# Fitting a minibinder to a PRC-barrel protein

The target, a PRC-barrel domain-containing protein from a Solirubrobacterales bacterium: MAAARTTQRLYGATKPGVAEARSWIGSRVTDSFGSGLGRLEDVWVDAEKGEPSWLLLREGRFGNGRHRLAPFEGATAGGGQVWLPFERDKVRSSPEIGSNEILTQALGDRLRKHYGVS

The starting binder, 63 residues long: MKKQIKRVKAPGGFLLVFELDEEGLVMPLEVEAPEESLEEAAREITREKRRIHREHERARRAA

In silico complex, binder last:
Amino acid sequence: MAAARTTQRLYGATKPGVAEARSWIGSRVTDSFGSGLGRLEDVWVDAEKGEPSWLLLREGRFGNGRHRLAPFEGATAGGGQVWLPFERDKVRSSPEIGSNEILTQALGDRLRKHYGVS
Amino acid sequence: MKKQIKRVKAPGGFLLVFELDEEGLVMPLEVEAPEESLEEAAREITREKRRIHREHERARRAA
Repeated sequence: MAAARTTQRLYGATKPGVAEARSWIGSRVTDSFGSGLGRLEDVWVDAEKGEPSWLLLREGRFGNGRHRLAPFEGATAGGGQVWLPFERDKVRSSPEIGSNEILTQALGDRLRKHYGVS
Repeated sequence: MKKQIKRVKAPGGFLLVFELDEEGLVMPLEVEAPEESLEEAAREITREKRRIHREHERARRAA
């Protein structure tokens, strides 16, 4: 099959589903200004809507236990990268996420308030 | 809410499409590139975001 030049909308500009969003796992994540945030570890889904709601990021070069959540809304992805519309300091000041943590309504409310999203 | 669409021609002939606002937020929307070059194009997107941010920061600090 011949490779063709194509115009591709980056994922996130057209609300991808869960399967597509999970295909981004392993991508390098950067903030609104291009600063590194680590790698995408997982995508958390809103049980009520069945849509992706949060990106679970693995911070740092060590890869051993610091996880943060960033809103799925507004993120764009493609070519092995995820671009977030938030600054690194906002992400790094969010609650650390434990390995067994689940998305409770209380945690979701804390995160939405932290990021200023609805 | 003053968002603009900006098209940037990158090395390698890629066309990068961004959404910008007055506060310096730059989000990529679209890329035109060969499918086998998408990783290279994504690197160019991140490079362009950094360039635009540095330019915005420089202008903001100039008082």

At the starting site, the binder's third strand paired with the target's N-terminal stretch, from Thr6 to Leu10. The binder's helix lay across target Gly79, Gln81 and Trp83 and reached the target loop from Asp31 to Gly34. All structures and outcomes here were computed, so any verdict on binding is a prediction that no experiment has checked.

## The helix beside the target's Ser32 loop

The first candidate changed binder proline 34 to asparagine and lysine 49 to glutamate, and was far inferior to the start by the score. Lys49 had hydrogen-bonded to the backbone of target Asp31 and rested against Ser32. Glutamate could not donate that bond and may have been repelled by the aspartate, though losing the rigid proline might also have mattered. No reliable binding pose emerged.

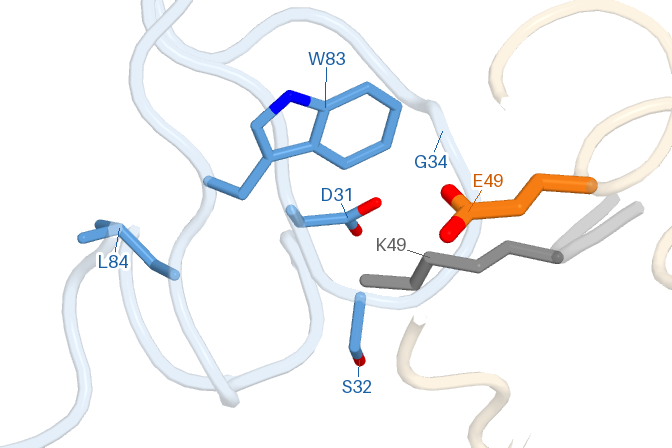
Lysine 49 to glutamate near target Asp31 and Ser32, with the old side chain gray, the new one orange and target residues blue. In every panel, a dashed line is a polar contact in that particular model; the text goes by what most predictions agree on, which may be fewer bonds.

Changing arginine 7 to phenylalanine, serine 37 to glutamine and lysine 49 to methionine also gave a much inferior score. Only Lys49 had made steady contact with the target, but with the placement now uncertain, the cause could not be assigned.

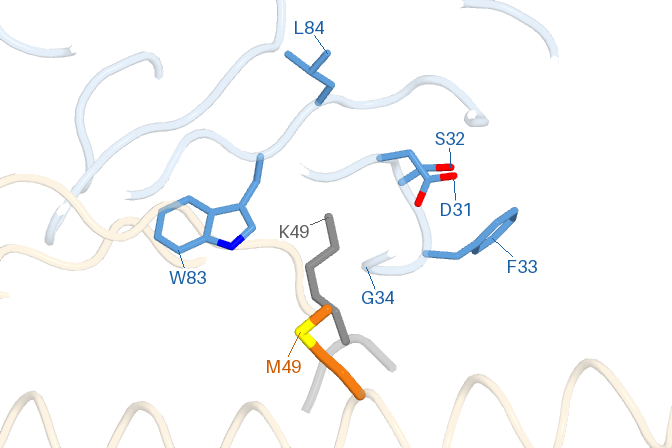
Lysine 49 to methionine, overlaid on the earlier pose beside target Asp31, Ser32 and Trp83.

## The paired strands

Valine 31 to proline, with isoleucine 45 to leucine, scored as far inferior and left no dependable pose. Binder Val31 had paired backbone to backbone with target Gln8, and Ile45 had leaned on target Trp83. Proline lacks an amide hydrogen and fits strands poorly, making it the likelier culprit.

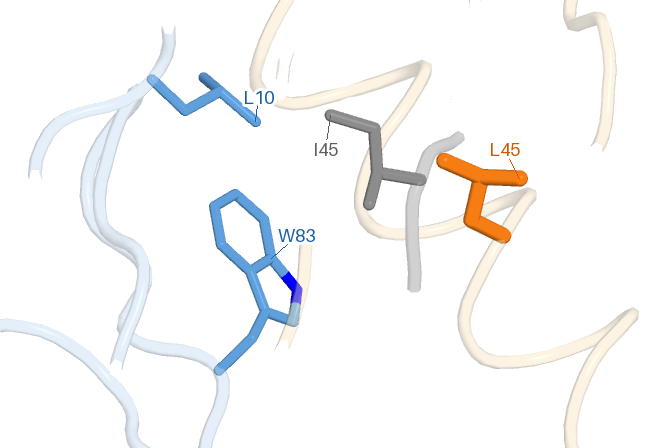
Isoleucine 45 to leucine, overlaid on the earlier pose near target Leu10 and Trp83.

The next candidate combined glutamate 32 to alanine, glutamate 36 to glutamine and arginine 43 to isoleucine. By the score it was markedly inferior. Alanine could not keep binder Glu32's hydrogen bond to target Thr7, while the other two positions had contributed little contact. The complex could not be modelled with confidence.

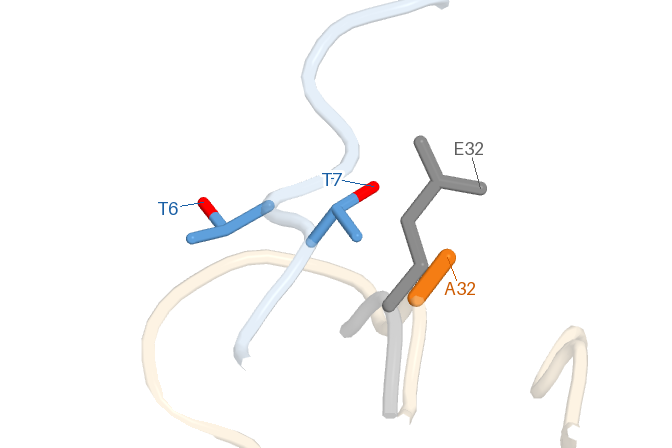
Glutamate 32 to alanine beside target Thr6 and Thr7.

Glutamate 32 to alanine returned alongside alanine 33 to glutamate, and was again far inferior by the score, with no settled pose. Binder Ala33 had paired with the backbone of target Thr6. Suspicion fell on the shared Ala32, a weak strand former, although it was never tried alone.

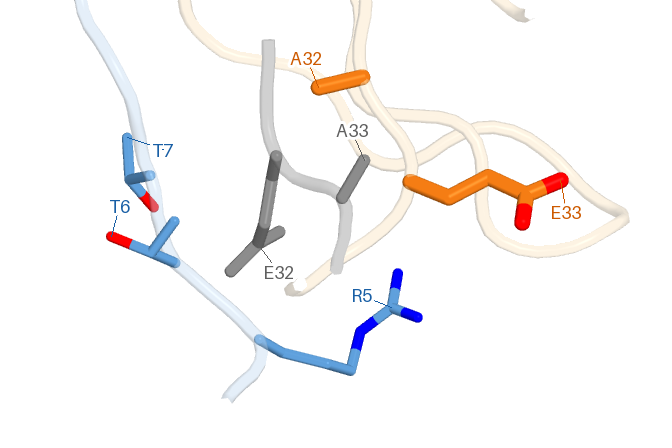
Alanine 33 to glutamate and glutamate 32 to alanine, overlaid on the earlier pose near target Arg5, Thr6 and Thr7.

## Around target Trp83, Ser32 and Arg9

Glycine 12 to glutamine with lysine 49 to methionine was superior by the score and became the running best. Binder Met49 gave up the bond to target Asp31 but lay against both Ser32 and Trp83, plausibly a good setting for a flexible, nonpolar chain. Gln12 made no lasting contact, and backbone bonds to target Arg5 and Gln81 disappeared. Methionine alone therefore seemed not to explain the second candidate's poor showing.

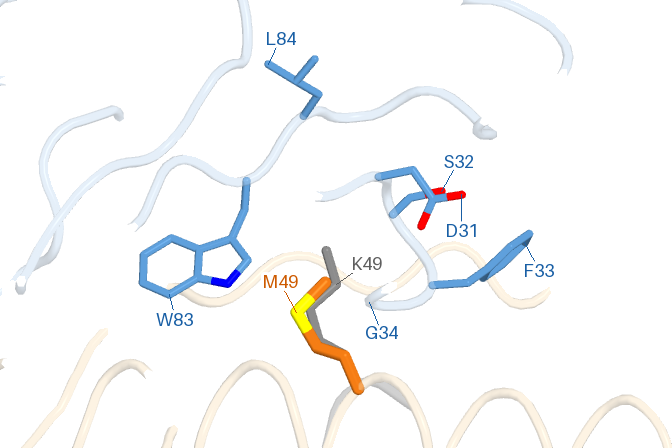
Lysine 49 to methionine among target Asp31, Ser32 and Trp83.

Leucine 25 to arginine and leucine 38 to glutamate together earned a superior score and were carried forward. Binder Leu25 had touched target Ser32 and Pro85; arginine met Ser32 and Phe33 and formed a salt bridge with Glu87. Where binder Leu38 had only grazed the surface, glutamate made a salt bridge with target Arg9 and a hydrogen bond to the Gly79 backbone. Both charges thus found partners. The strand pairing also shifted, joining binder Leu29 to target Tyr11 and binder Val26 to target Ser32.

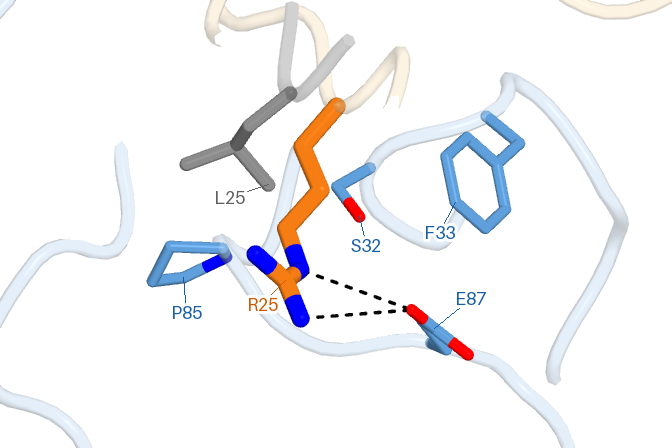
Leucine 25 to arginine near target Ser32, Phe33, Pro85 and Glu87.

With glutamate 35 to leucine and histidine 53 to glutamate, the score was inferior to the running best's. Binder position 35 remained peripheral and position 53 still touched target Phe33, so local contacts explained little. Farther off, binder Pro28 and Leu29 lost their hold on target Tyr11.

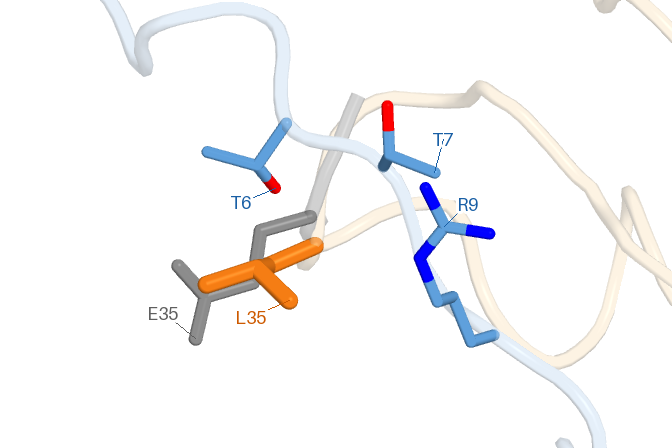
Glutamate 35 to leucine near target Thr6, Thr7 and Arg9.

Alanine 33 to valine plus arginine 50 to glutamine proved far inferior by the score. Binder Val33 stayed paired with target Thr7 but lost a further hydrogen bond to it, and Gln50 kept arginine's contacts with target Gly34. Binder Glu38 came away from target Gly79. These modest losses did not clearly account for so large a drop.

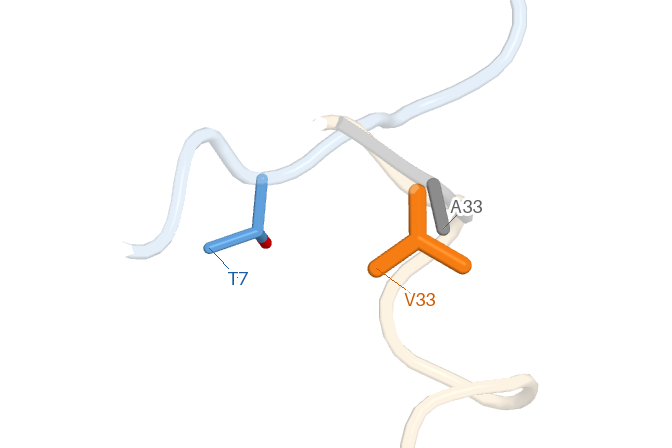
Alanine 33 to valine beside target Thr7.

Next came threonine 46 to valine and methionine 49 to phenylalanine, a greatly inferior pair by the score. Binder Thr46 had hydrogen-bonded to target Gln81 and Trp83, which valine, similar in shape but without a hydroxyl, could not do. A rigid ring at 49 may also have crowded the target's Ser32 loop. No trustworthy pose remained to distinguish these ideas.

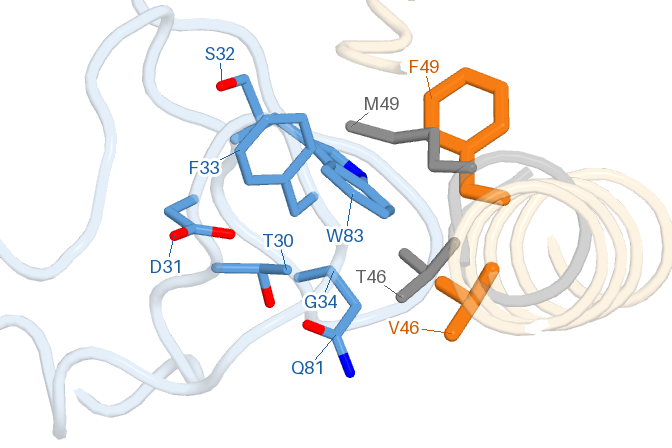
Threonine 46 to valine and methionine 49 to phenylalanine near target Ser32, Gly34, Gln81 and Trp83.

The candidate with methionine 27 to glutamate, proline 34 to valine and arginine 43 to tyrosine scored as far inferior and could not be placed reliably. Binder Met27 had covered target Trp83, Leu84 and Pro85, a nonpolar patch where a charge was probably costly. The other two residues had merely brushed the target.

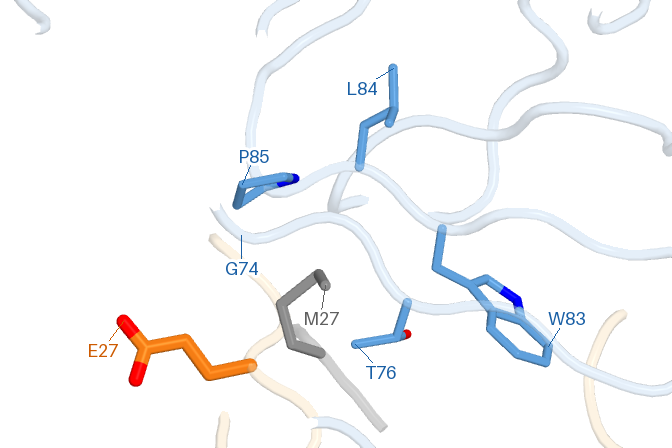
Methionine 27 to glutamate, overlaid on the earlier pose by target Trp83, Leu84 and Pro85.

## Target Phe33 and the N-terminal strand

Glutamate 23 to leucine, arginine 25 to histidine and glutamate 32 to threonine made a candidate superior by the score, and it took over as the running best. Binder His25 traded the salt bridge with target Glu87 for a hydrogen bond to Ser32, staying against Phe33. Leu23 hardly reached the target. Thr32 touched it more lightly than glutamate had, but its branched side chain may have steadied the strand.

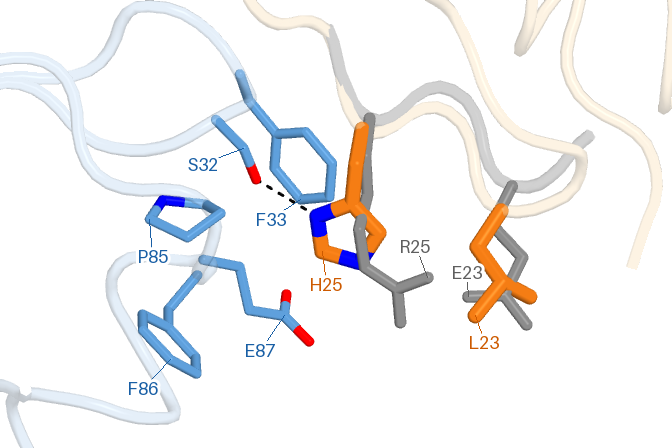
Arginine 25 to histidine and glutamate 23 to leucine near target Ser32, Phe33 and Glu87.

Changing histidine 25 back to arginine, along with alanine 42 to glycine, gave an inferior score. Arginine lost the bond to target Ser32 without recovering its salt bridge. Binder Ala42 had nestled against target Gly79, Gln81 and Trp83, which glycine only skimmed; glycine also tends to loosen helices.

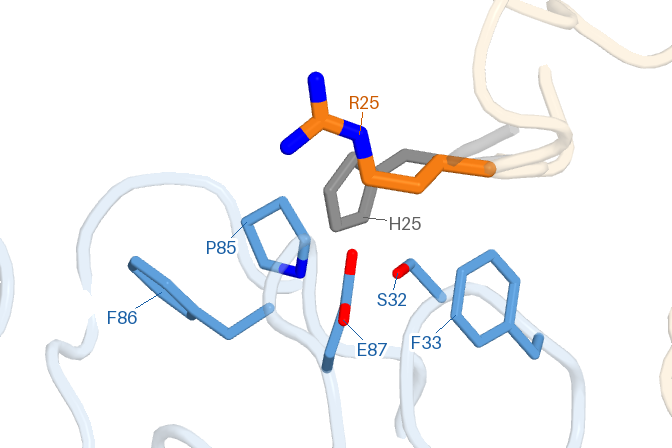
Histidine 25 to arginine near target Ser32, Phe33 and Glu87.

Leucine 29 to histidine, glutamate 35 to phenylalanine and glutamate 36 to aspartate were jointly inferior by the score. Binder His29 kept the pairing with target Tyr11 and added contacts there and with Leu10, while position 36 stayed marginal. However, Phe35 lost glutamate's salt bridge and backbone bond with target Arg5, and binder Glu38 slipped off target Arg9 and Gly79, perhaps outweighing the gain.

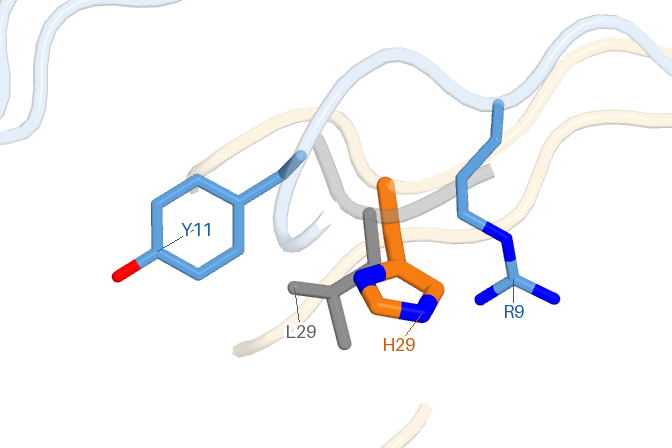
Leucine 29 to histidine beside target Arg9 and Tyr11.

The score also judged valine 31 to isoleucine with glutamate 38 to methionine inferior. Binder Val31 had paired with target Arg9 and touched Tyr11; isoleucine paired with Gln8, as at the start. Met38 left target Arg9 and Gly79 for Thr6. Glutamate's polar contacts may have helped hold the strands in their newer alignment.

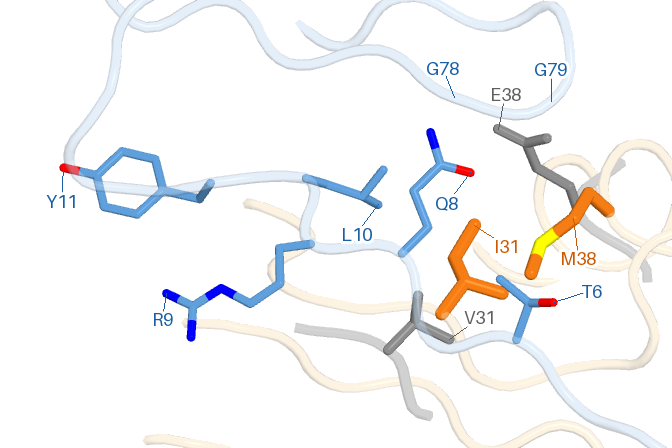
Valine 31 to isoleucine and glutamate 38 to methionine near target Gln8, Arg9, Tyr11 and Gly79.

Glycine 24 to glutamate, proline 28 to arginine and glutamate 38 to leucine produced a vastly inferior score and no credible pose. Binder Pro28 had sat against target Tyr11 and Trp83, aromatic surfaces that probably suited its compact ring better than a long charged chain. Leucine also removed the polar group at 38, and position 24, at the fringe, lost glycine's flexibility.

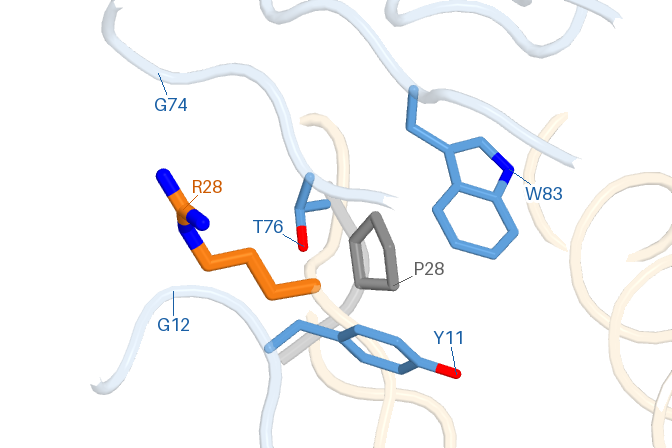
Proline 28 to arginine, overlaid on the earlier pose near target Tyr11 and Trp83.

## The helix over target Gly34 and Gly79

Glutamate 35 to proline, methionine 49 to valine and histidine 56 to tryptophan gave a superior score and a new running best. The contacts did not explain why. Binder Pro35 kept touching target Thr7 but dropped the bonds to Arg5, Val49 left target Trp83 and only brushed the Ser32 loop, and Trp56 found no steady partner. Proline may have stiffened the turn leading into the helix.

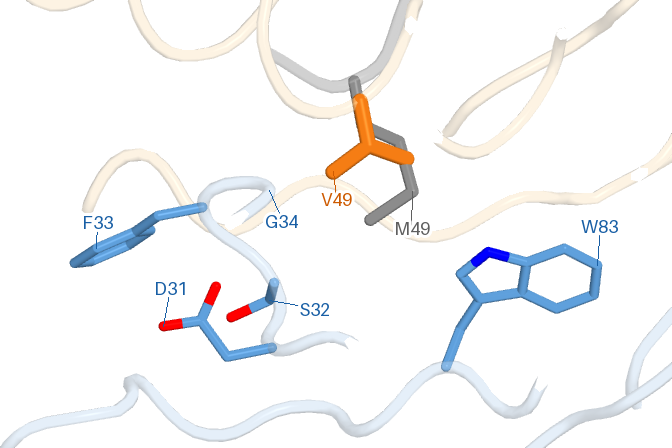
Methionine 49 to valine near target Ser32, Gly34 and Trp83.

Valine 26 to isoleucine with arginine 50 to tyrosine was far inferior by the score, leaving the pose unresolved. Binder Val26 had paired with the backbone of target Ser32, and Arg50 had lain over target Gly34. Either extra bulk at 26 or a stiff ring at 50 could have disturbed the fit against this loop.

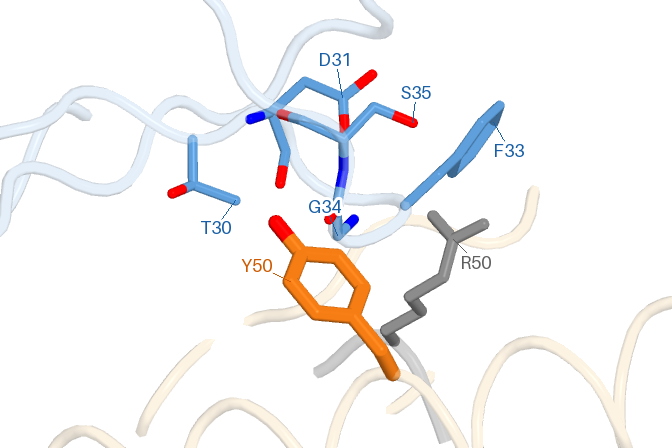
Arginine 50 to tyrosine, overlaid on the earlier pose near target Phe33, Gly34 and Ser35.

Threonine 32 to methionine and alanine 42 to glutamine scored as much inferior. Binder Met32 gained contact with target Gln8 and Arg9, and Gln42 bonded to the Gly79 backbone but lost alanine's contact with Trp83. The strands slid out of alignment, separating binder Leu29 from target Tyr11, and binder Thr46 lost its bond to target Trp83. Glutamine was probably too large for the space.

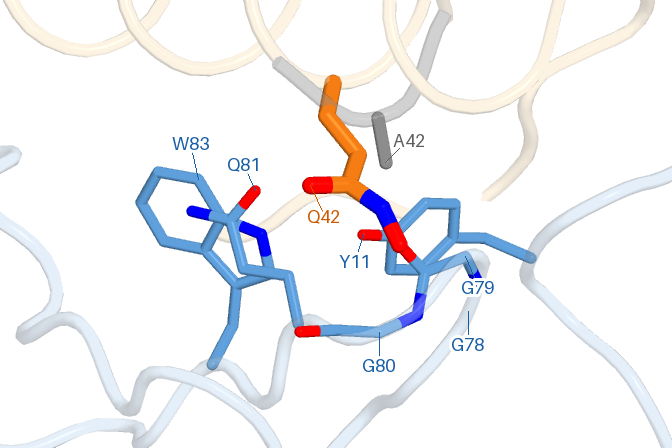
Alanine 42 to glutamine near target Gly79, Gln81 and Trp83.

## What this target wants from a binder

The overall best was the candidate that introduced Pro35, Val49 and Trp56, while inheriting Gln12, Leu23, His25, Thr32 and Glu38. It was far superior to the start by the score, with a confidently predicted interface.

Its sequence: MKKQIKRVKAPQGFLLVFELDELGHVMPLEVTAPPESEEEAAREITREVRRIHREWERARRAA

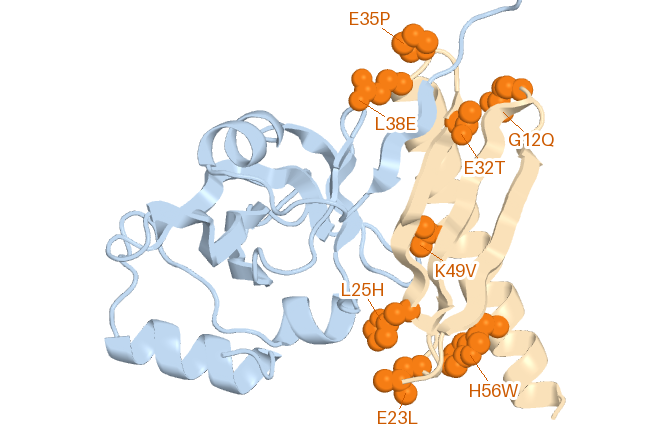
The final complex, with the target pale blue, the binder pale orange and side chains that differ from the start as orange spheres.

Changes always came in groups, so individual preferences remained inferences. The predictions favored a binder strand whose Val26, Leu29, Val31 and Ala33 paired with target Ser32, Tyr11, Arg9 and Thr7, respectively. They favored nonpolar cover for target Trp83 from binder Met27, Pro28 and Ile45, with alanine at 42 rather than glycine or glutamine.

Around that core, the models preferred well-placed polar groups: binder Thr46 for target Gln81 and Trp83, Glu38 for target Arg9 and Gly79, and His25 for target Ser32. Binder Arg50 and His53 covered target Gly34 and Phe33, while position 49 accepted methionine or valine.

The predictions argued against charges at binder positions 27 and 28, proline at 31, alanine at 32, nonpolar replacements at 38 or 46, and aromatic rings at 49 or 50. Added contacts were not enough when the strand alignment or the helix's fit against target Gly79 and Trp83 was lost.